The target is a bacterial acylphosphatase, a small enzyme that hydrolyses acyl phosphates. The site combines the target's C-terminal loop and strand with the end of a helix, neighbouring strand and loop residues, and the N-terminus. The binder is an antibody Fv.

Target sequence: MKRFRAVVRGRVQGVGFRYYTQEKAMSLGLVGYVRNRPDRTVEVIAEGPADTMEEFLRWLHQGPSSASVTRVHVYWQTPQYEFDTFEVRF

Starting design: VH: QVQLVQSGAEVKKPGSSVKVSCKASGGSFINYGEHWVRQAPGQGLEWIGRIKPKFDYSNYNQKFKGRATITADKSTSTAYMELSSLRSEDTAVYYCARITSTMGGAFAYWGQGTLVTVSS VL: QIQLTQSPSSLSASVGDRVTITCSASSSISDIYWYQQKPGKAPKAWIYYTSQLISGVPSRFSGSGSGTDYTLTISSLQPEDFATYYCQQSNKGIVTFGGGTKVEIK

Predicted starting complex, target first:
């Protein structure tokens, strides 16, 4: 089990990024949340098995076609097992 | 639509164990957590614990640590809650419940409840 | 583990009354959830994210609060609103409920 907090920079707010992120995370069976930050970045907290977490991180560097991801800052953390599903938060 | 169907009522003696089942249909069993909540007659709701079947991970209210065991069978989409060393104060209706991703973590789906009566 | 204290534990009210139920947390929380329960039935989700009404919940219900203090308000009580209401929170995978508030007809 792995956990990370990711901060996604670029043209990533107002382009459906949160909902595509939720869709991708749920397809991988990951848990956590995604939300917009006031500094125009997107924050992602995710927990899951190492291989699917690495796949999800690769996807975050790409993002959906509607977005333009320029950078992803990743902070690996100790798993907390605090989520049942993957949510969009506001 | 998600339905949670629980096993039938049980009468138990103090010191014994009970295992309540919760079969899920509709929606994805593997992608959600299954929670257990009980309610003694005339009393409030008390969370027992949960399991995340995909991770085979469970955690518990500290009050029930050592007595409650929550498990899941992915092939039948069924969760189980076992409570050991039963006492009269464990007499309650036991519910399974599921959080939905669209309502901010609210328990949107509840089983019908299973009455467990512990009496000498 | 965060404790939730509901007040009052019970109240008697008449149809048309304004009813306020409080839920106080032992330490700061991000959001609260409310459930309605009628006798012999499982609880129903009622309010999520402190103030968002579940679909089908009448607009006479409202939720508010932040930090440690939260409220559920019924602006004009109707006969179908006589029930027990519970608040709930989740923190670090641990769920707690308030003790409940029973709303009875006077």
């Amino acid at each position: 089990m792995k956990r990370f907090r990711a901060v996604v920079r670029g043209r990533v707010q107002g382009v459906g990024f949160r909902y595509y992120t939720q869709e991708k995370a749920m397809s991988l069976g990951l848990v956590g949340y995604v939300r917009n930050r006031p500094d125009r970045t997107v924050e992602v907290i995710a927990e899951g098995p190492a291989d699917t977490m690495e796949e999800f991180l690769r996807w975050l560097h790409q993002g959906p076609s509607s977005a333009s991801v320029t950078r992803v800052h990743v902070y690996w953390q100790t798993p907390q097992y605090e989520f049942d599903t993957f949510e969009v938060r506001f | 639509q998600v339905q949670l169907v629980q096993s039938g009522a049980e009468v138990k003696k103090p010191g014994s164990s009970v295992k309540v089942s919760c079969k899920a249909s509709g929606g994805s069993f593997i992608n959600y957590g299954e929670h257990w909540v009980r309610q003694a007659p005339g009393q409030g709701l008390e969370w027992i614990g949960r399991i995340k079947p995909k991770f085979d991970y469970s955690n518990y209210n500290q009050k029930f640590k050592g007595r409650a065991t929550i498990t899941a069978d992915k092939s039948t989409s069924t969760a189980y809650m076992e409570l050991s060393s039963l006492r009269s104060e464990d007499t309650a209706v036991y519910y399974c419940a599921r959080i939905t991703s669209t309502m901010g973590g609210a328990f949107a789906y509840w089983g019908q409840g299973t009455l467990v009566t512990v009496s000498s | 583990q965060i404790q939730l204290t509901q007040s009052p534990s019970s109240l008697s009210a008449s149809v048309g009354d304004r009813v306020t139920i409080t839920c106080s947390a032992s330490s700061s929380i991000s959001d609260i959830y409310w459930y309605q329960q009628k006798p012999g039935k499982a609880p129903k989700a009622w309010i999520y994210y402190t103030s968002q009404l579940i679909s089908g919940v009448p607009s006479r219900f409202s939720g508010s609060g932040s930090g440690t203090d939260y409220t559920l308000t019924i602006s004009s009580l109707q006969p179908e609103d006589f029930a027990t209401y519970y608040c709930q929170q989740s923190n670090k995978g641990i769920v707690t409920f308030g003790g409940g508030t029973k709303v009875e007809i006077k």

Residues are numbered sequentially along each chain, not by an antibody scheme. Every structure here is modelled, and every effect on binding is a computed judgement of that interface, not a measurement. Each step tests a swap against the parent sequence, meaning the best design so far.

## Step 1: heavy-chain I99V

Q: Heavy-chain I99 in CDR-H3 just grazes target D84. What happens when it is shortened to valine?

A: The variant ranks lower, and it has no reliable placement on the target. Valine lacks only one carbon, so isoleucine may fill useful space, though its faint contact does not explain the loss.

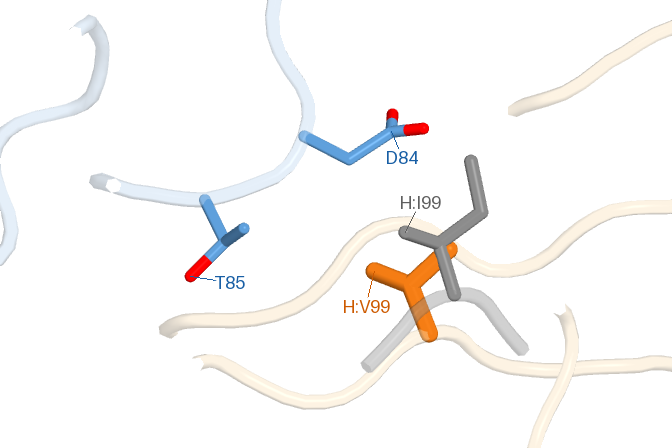
Heavy-chain I99V beside target D84 and T85, with the old side chain gray, the new one orange and target residues blue. Each close-up shows one of several predicted models, with close polar atoms joined by dashes; the text counts only contacts that most of the models share.

## Step 2: light-chain G93K

Q: Light-chain G93 in CDR-L3 brushes target E82. How does a positively charged lysine fare beside this acidic residue?

A: Predicted affinity is lower. The binding geometry becomes uncertain, so no salt bridge can be claimed. The loop may need glycine's small size or backbone freedom more than a complementary charge.

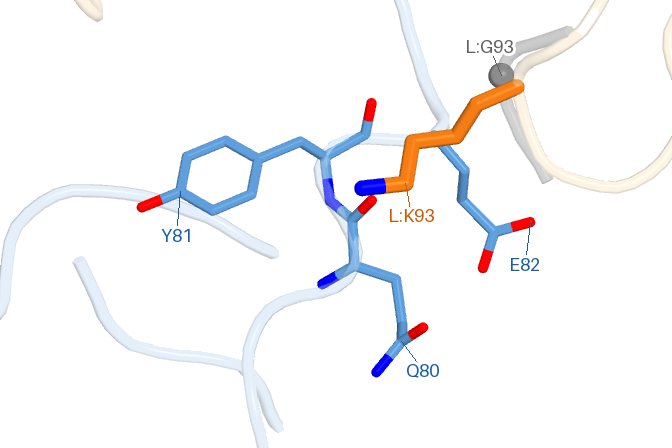
Light-chain G93K, overlaid on the parent's pose, with target Q80, Y81 and E82.

## Step 3: heavy-chain F55K

Q: Heavy-chain F55 in CDR-H2 rests against target M1, V31 and G48. What does lysine do in its place?

A: This swap ranks lower and leaves the complex poorly defined. The patch is largely nonpolar, so it probably suits an aromatic ring better than a flexible, charged side chain.

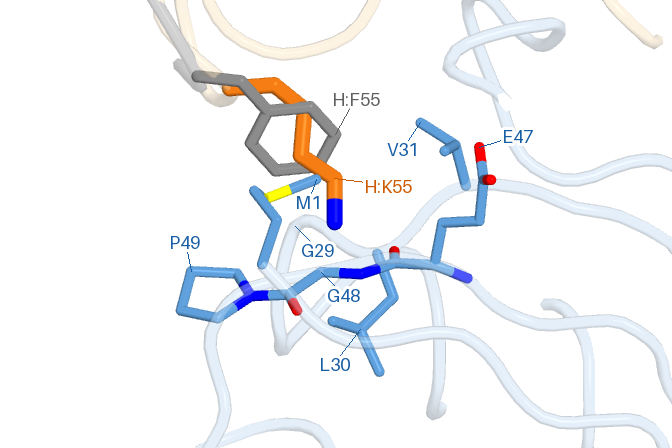
Heavy-chain F55K, overlaid on the parent's pose, near target M1, V31 and G48.

## Step 4: light-chain G93R

Q: Arginine can form paired hydrogen bonds with a carboxylate. What if it replaces light-chain G93, which lightly touches target E82?

A: Predicted affinity is lower, with no dependable pose. As with lysine, the cost of adding a long side chain seems to outweigh any charge attraction.

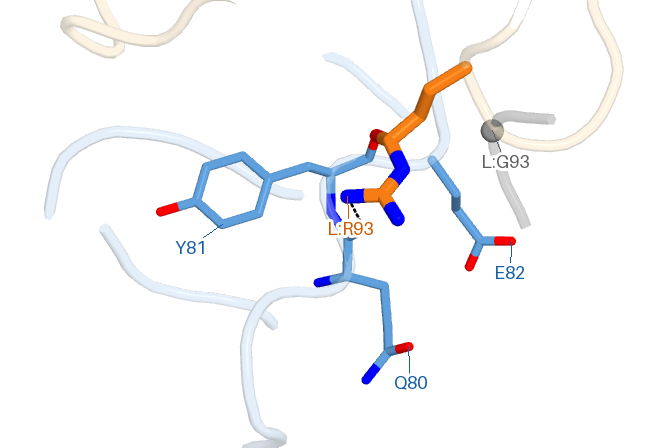
Light-chain G93R with target Q80, Y81 and E82.

## Step 5: heavy-chain G33L

Q: Heavy-chain G33 in CDR-H1 makes slight contact with target D84. What follows from giving it a leucine side chain?

A: The design ranks lower, and its contacts cannot be assigned with confidence. Heavy-chain H35, R50 and K52 already surround target D84, so leucine may crowd a polar cluster.

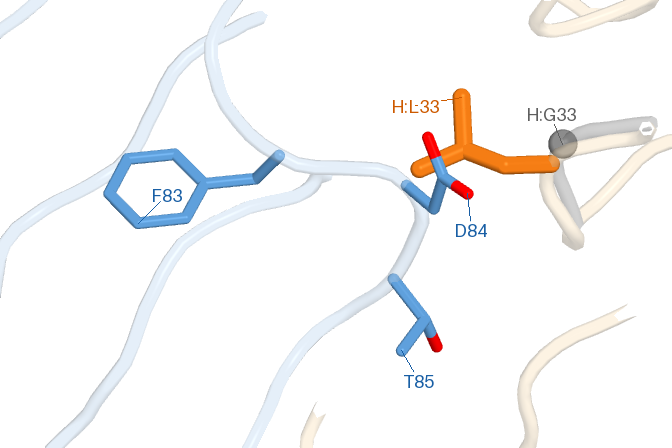
Heavy-chain G33L, overlaid on the parent's pose, with target F83, D84 and T85.

## Step 6: heavy-chain G104N

Q: Heavy-chain G104 in CDR-H3 skims target E87. How does asparagine, with its hydrogen-bonding amide, compare?

A: It gives lower predicted affinity and no settled binding mode. Glycine may let this loop approach the target closely, but the contacts alone do not establish the cause.

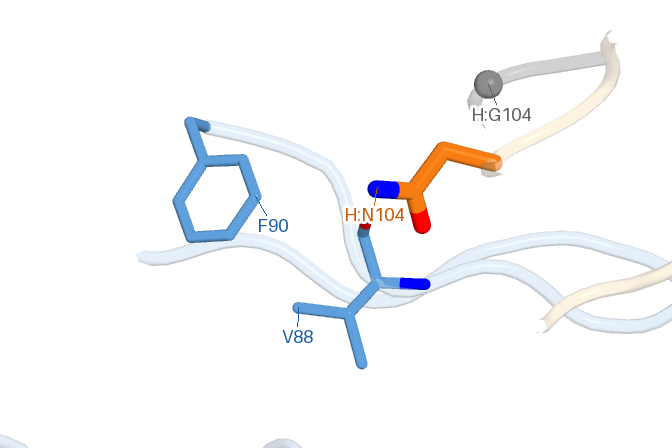
Heavy-chain G104N with target V88 and F90.

## Step 7: heavy-chain Y57M

Q: Heavy-chain Y57 in CDR-H2 lies against target Y81. What is the effect of methionine, which is hydrophobic but has no ring?

A: Methionine ranks lower, and the antibody's position becomes unclear. A flat, rigid ring probably offers the target's tyrosine a better packing surface than a flexible chain does.

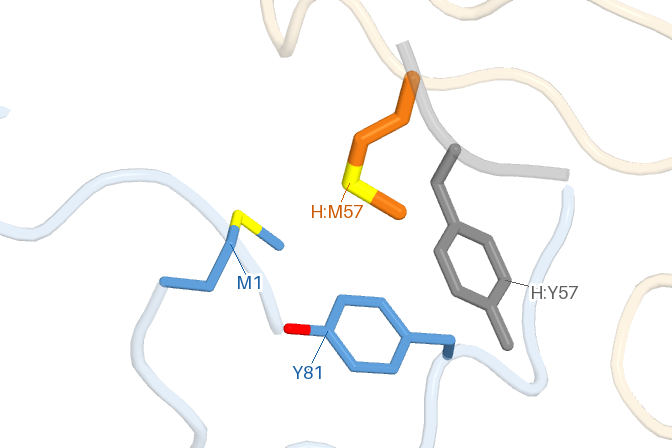
Heavy-chain Y57M with target M1 and Y81.

## Step 8: light-chain Q52R

Q: Light-chain Q52 in CDR-L2 has no consistent contact with the target. What changes with arginine here?

A: Predicted affinity is higher, and light-chain Q52R joins the parent sequence. The arginine lies against F90, the target's last residue. Its longer reach and flat, charged tip, which suits aromatic rings, may account for the gain.

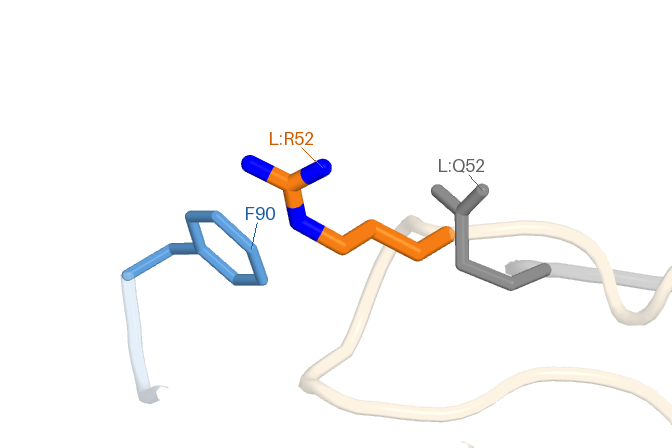
Light-chain Q52R with target F90.

## Step 9: heavy-chain I99V

Q: Heavy-chain I99 still only grazes target D84. How does valine fare now that the parent sequence carries light-chain R52?

A: It ranks far lower, again without a reliable pose. Losing in both backgrounds suggests that isoleucine's shape matters, perhaps in supporting CDR-H3.

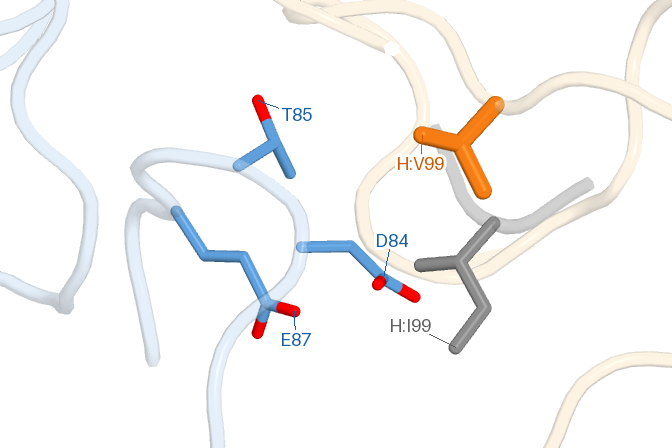
Heavy-chain I99V with target D84, T85 and E87.

## Step 10: light-chain G93Q

Q: What happens when light-chain G93, in marginal contact with target E82, becomes an uncharged glutamine?

A: Predicted affinity is much lower, and no clear arrangement emerges. Positive charge cannot be the common problem for lysine, arginine and glutamine. Limited room, or a backbone shape that favors glycine, would fit all three.

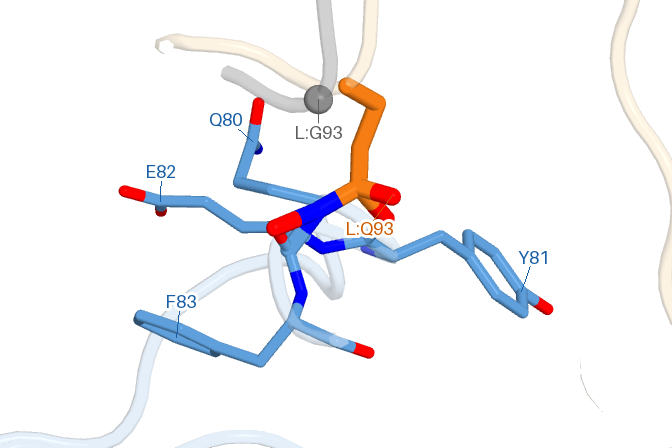
Light-chain G93Q with target Q80, Y81, E82 and F83.

## Step 11: heavy-chain G33K

Q: Heavy-chain G33 sits just within reach of target D84. What does lysine do next to that negative charge?

A: The variant ranks far lower and cannot be placed with confidence. Nonpolar leucine and charged lysine both lose here, which suggests there is little space for a side chain.

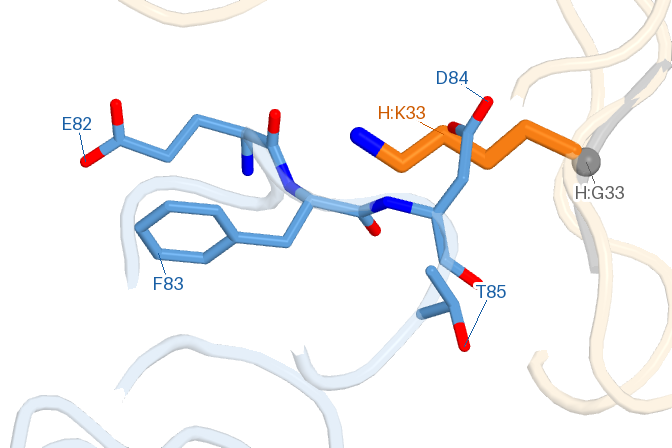
Heavy-chain G33K, overlaid on the parent's pose, with target E82, F83, D84 and T85.

## Step 12: heavy-chain Y32L

Q: Heavy-chain Y32 in CDR-H1 leans on target T85. How does leucine compare?

A: Leucine brings much lower predicted affinity and an ill-defined interface. Its shorter, branched side chain probably cannot reproduce the broad face of the tyrosine ring.

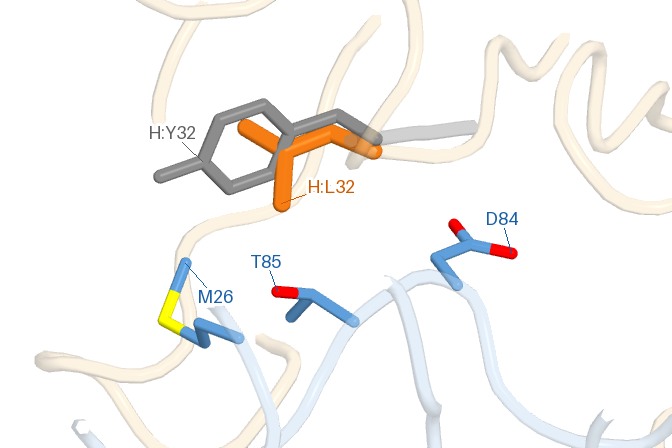
Heavy-chain Y32L, overlaid on the parent's pose, with target M26, D84 and T85.

## Step 13: heavy-chain F55Y

Q: In the current parent sequence, heavy-chain F55 contacts target M1 and V31. What results from tyrosine, which keeps the ring and adds a hydroxyl?

A: The swap ranks lower, with the pose left in doubt. Tyrosine and lysine both bring a polar tip, which this mostly nonpolar patch may accommodate poorly.

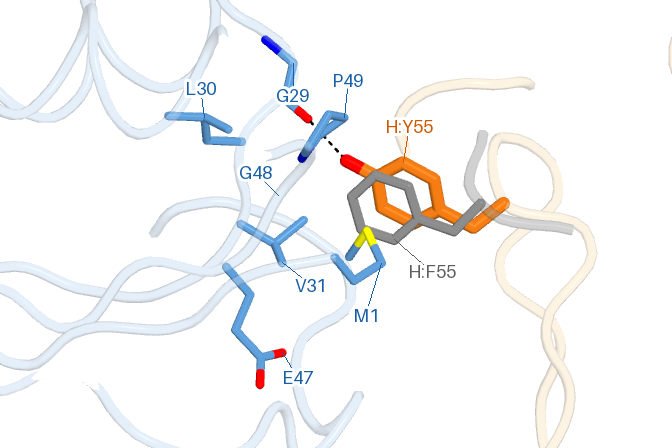
Heavy-chain F55Y near target M1, V31, G48 and P49.

## Step 14: heavy-chain K54V

Q: Heavy-chain K54 in CDR-H2 rests on target G29. What happens with a short, uncharged valine?

A: The design ranks higher, so heavy-chain K54V is carried forward. Valine itself only brushes target G29. Elsewhere, the heavy-chain G104 backbone gains a hydrogen bond to target E87, and light-chain Y49 settles against that same glutamate. The benefit may be indirect, with removal of the long, charged lysine letting the antibody seat better.

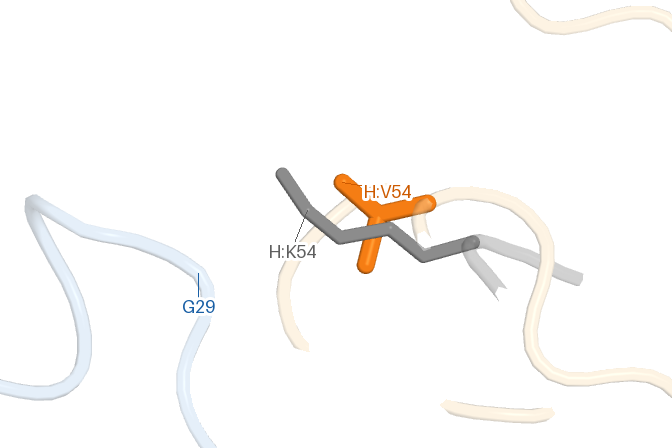
Heavy-chain K54V with target G29.

## Step 15: heavy-chain K52L

Q: Heavy-chain K52 in CDR-H2 touches target V31 and D84 and hydrogen-bonds to the backbone of the latter. What is the effect of leucine, whose side chain cannot make that bond?

A: Predicted affinity is much higher, and heavy-chain K52L enters the parent sequence. Leucine keeps only the packing against target D84, but heavy-chain G33 now forms a backbone-to-backbone hydrogen bond with that aspartate. Heavy-chain V54 also closes onto target G29, and heavy-chain I99 onto target T85. A compact, neutral side chain may allow a closer fit while avoiding a buried charge near heavy-chain R50.

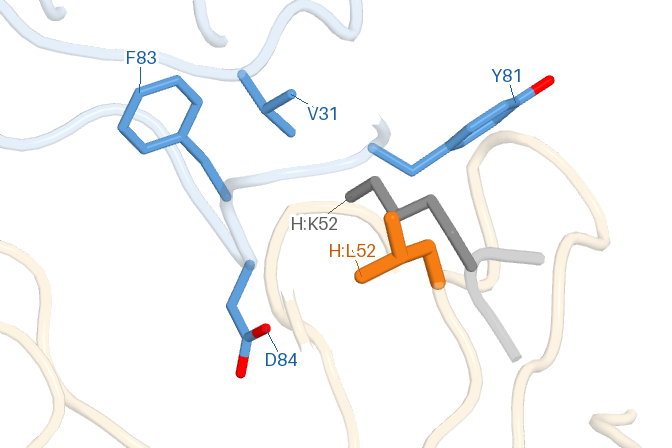
Heavy-chain K52L with target V31, Y81, F83 and D84.

## Step 16: light-chain K92G

Q: Light-chain K92 in CDR-L3 lies along target Q80. What if a swap to glycine removes its side chain?

A: The ranking is essentially unchanged, and the parent sequence keeps lysine. Glycine makes only glancing contact with target Y81 and E82, so the lost packing against target Q80 appears to contribute little.

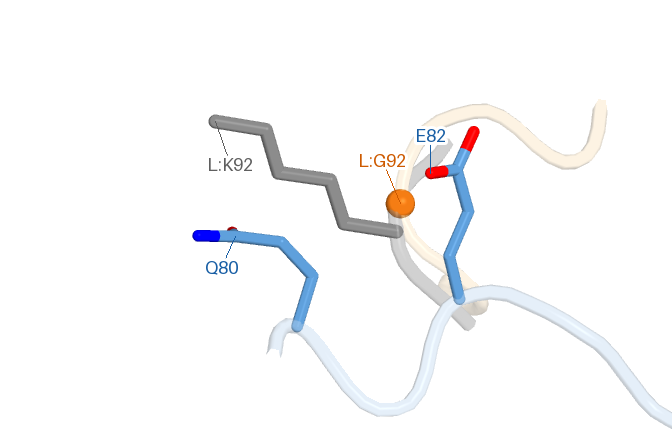
Light-chain K92G with target Q80 and E82.

## Step 17: heavy-chain R50N

Q: Heavy-chain R50 in CDR-H2 forms a salt bridge with target D84 and a hydrogen bond to the backbone of target Y81. How does a smaller, polar asparagine fare?

A: It ranks far lower, with no trustworthy pose. Asparagine has no charge for the salt bridge and is probably too short to span both partners.

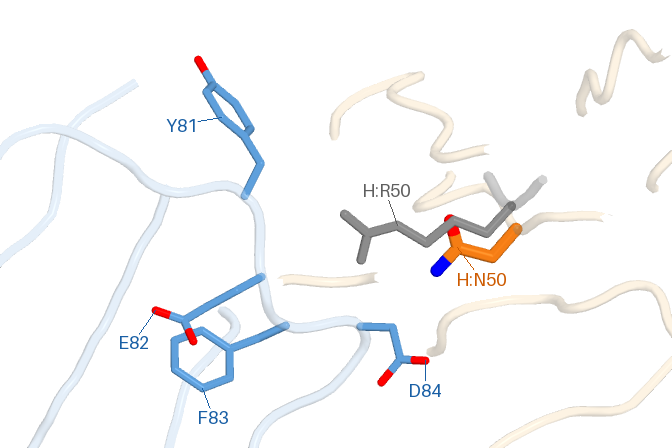
Heavy-chain R50N with target Y81, E82, F83 and D84.

## Step 18: heavy-chain R50Y

Q: Tyrosine reaches farther than asparagine and can also donate a hydrogen bond. What happens when it replaces heavy-chain R50, which links target D84 and the backbone of target Y81?

A: Predicted affinity is much lower, and the binding mode is unresolved. Both neutral replacements lose heavily, suggesting that this position needs arginine's charge and geometry together.

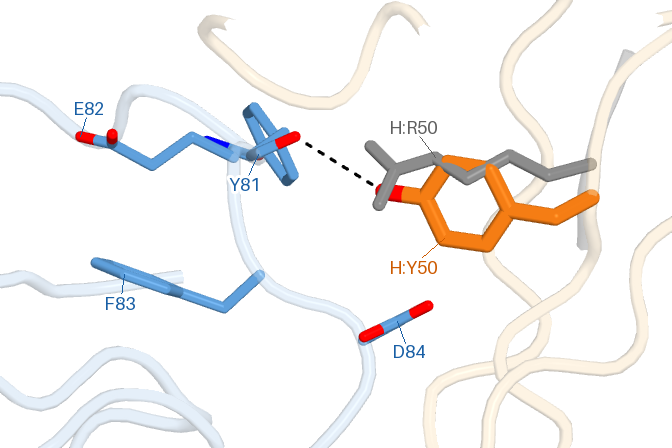
Heavy-chain R50Y with target Y81, E82, F83 and D84.

## The resulting design

The best design overall comes from step 15 and combines heavy-chain K52L+K54V with light-chain Q52R. It ranks far higher than the start, and its interface is predicted with confidence.

Final design: VH: QVQLVQSGAEVKKPGSSVKVSCKASGGSFINYGEHWVRQAPGQGLEWIGRILPVFDYSNYNQKFKGRATITADKSTSTAYMELSSLRSEDTAVYYCARITSTMGGAFAYWGQGTLVTVSS VL: QIQLTQSPSSLSASVGDRVTITCSASSSISDIYWYQQKPGKAPKAWIYYTSRLISGVPSRFSGSGSGTDYTLTISSLQPEDFATYYCQQSNKGIVTFGGGTKVEIK

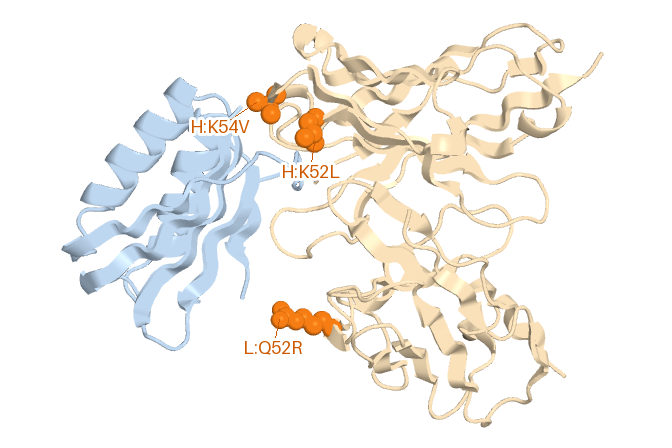
The whole final complex, with the target pale blue, the binder pale orange and side chains that differ from the start as orange spheres.

## What this target wants

The predictions favor an interface centred on target D84. It takes a salt bridge from heavy-chain R50, a hydrogen bond from heavy-chain H35 and a backbone hydrogen bond from heavy-chain G33, with heavy-chain L52 and I99 packed alongside. Further hydrogen bonds extend the interface: heavy-chain N31 to target M26 and T85, heavy-chain S101 to target Q22 and V88, the heavy-chain G104 backbone to target E87, and light-chain Y49 to target E87 and R89.

Aromatic rings are favored around this polar core, with heavy-chain Y32 on target T85, heavy-chain Y57 on target Y81, and heavy-chain F55 on the patch around target M1, V31 and G48. Compact nonpolar residues outrank lysine at heavy-chain 52 and 54. Arginine outranks glutamine at light-chain 52, although its contact with target F90 is not among those of the final model. Light-chain 92 tolerates losing its side chain.

The predictions argue against replacing the glycines at heavy-chain 33 and 104 or light-chain 93, even where an acidic target residue lies close by. They also disfavor a polar tip at heavy-chain 55, losing the ring at heavy-chain 32 or 57, shortening heavy-chain I99, and giving up the charged arginine at heavy-chain 50.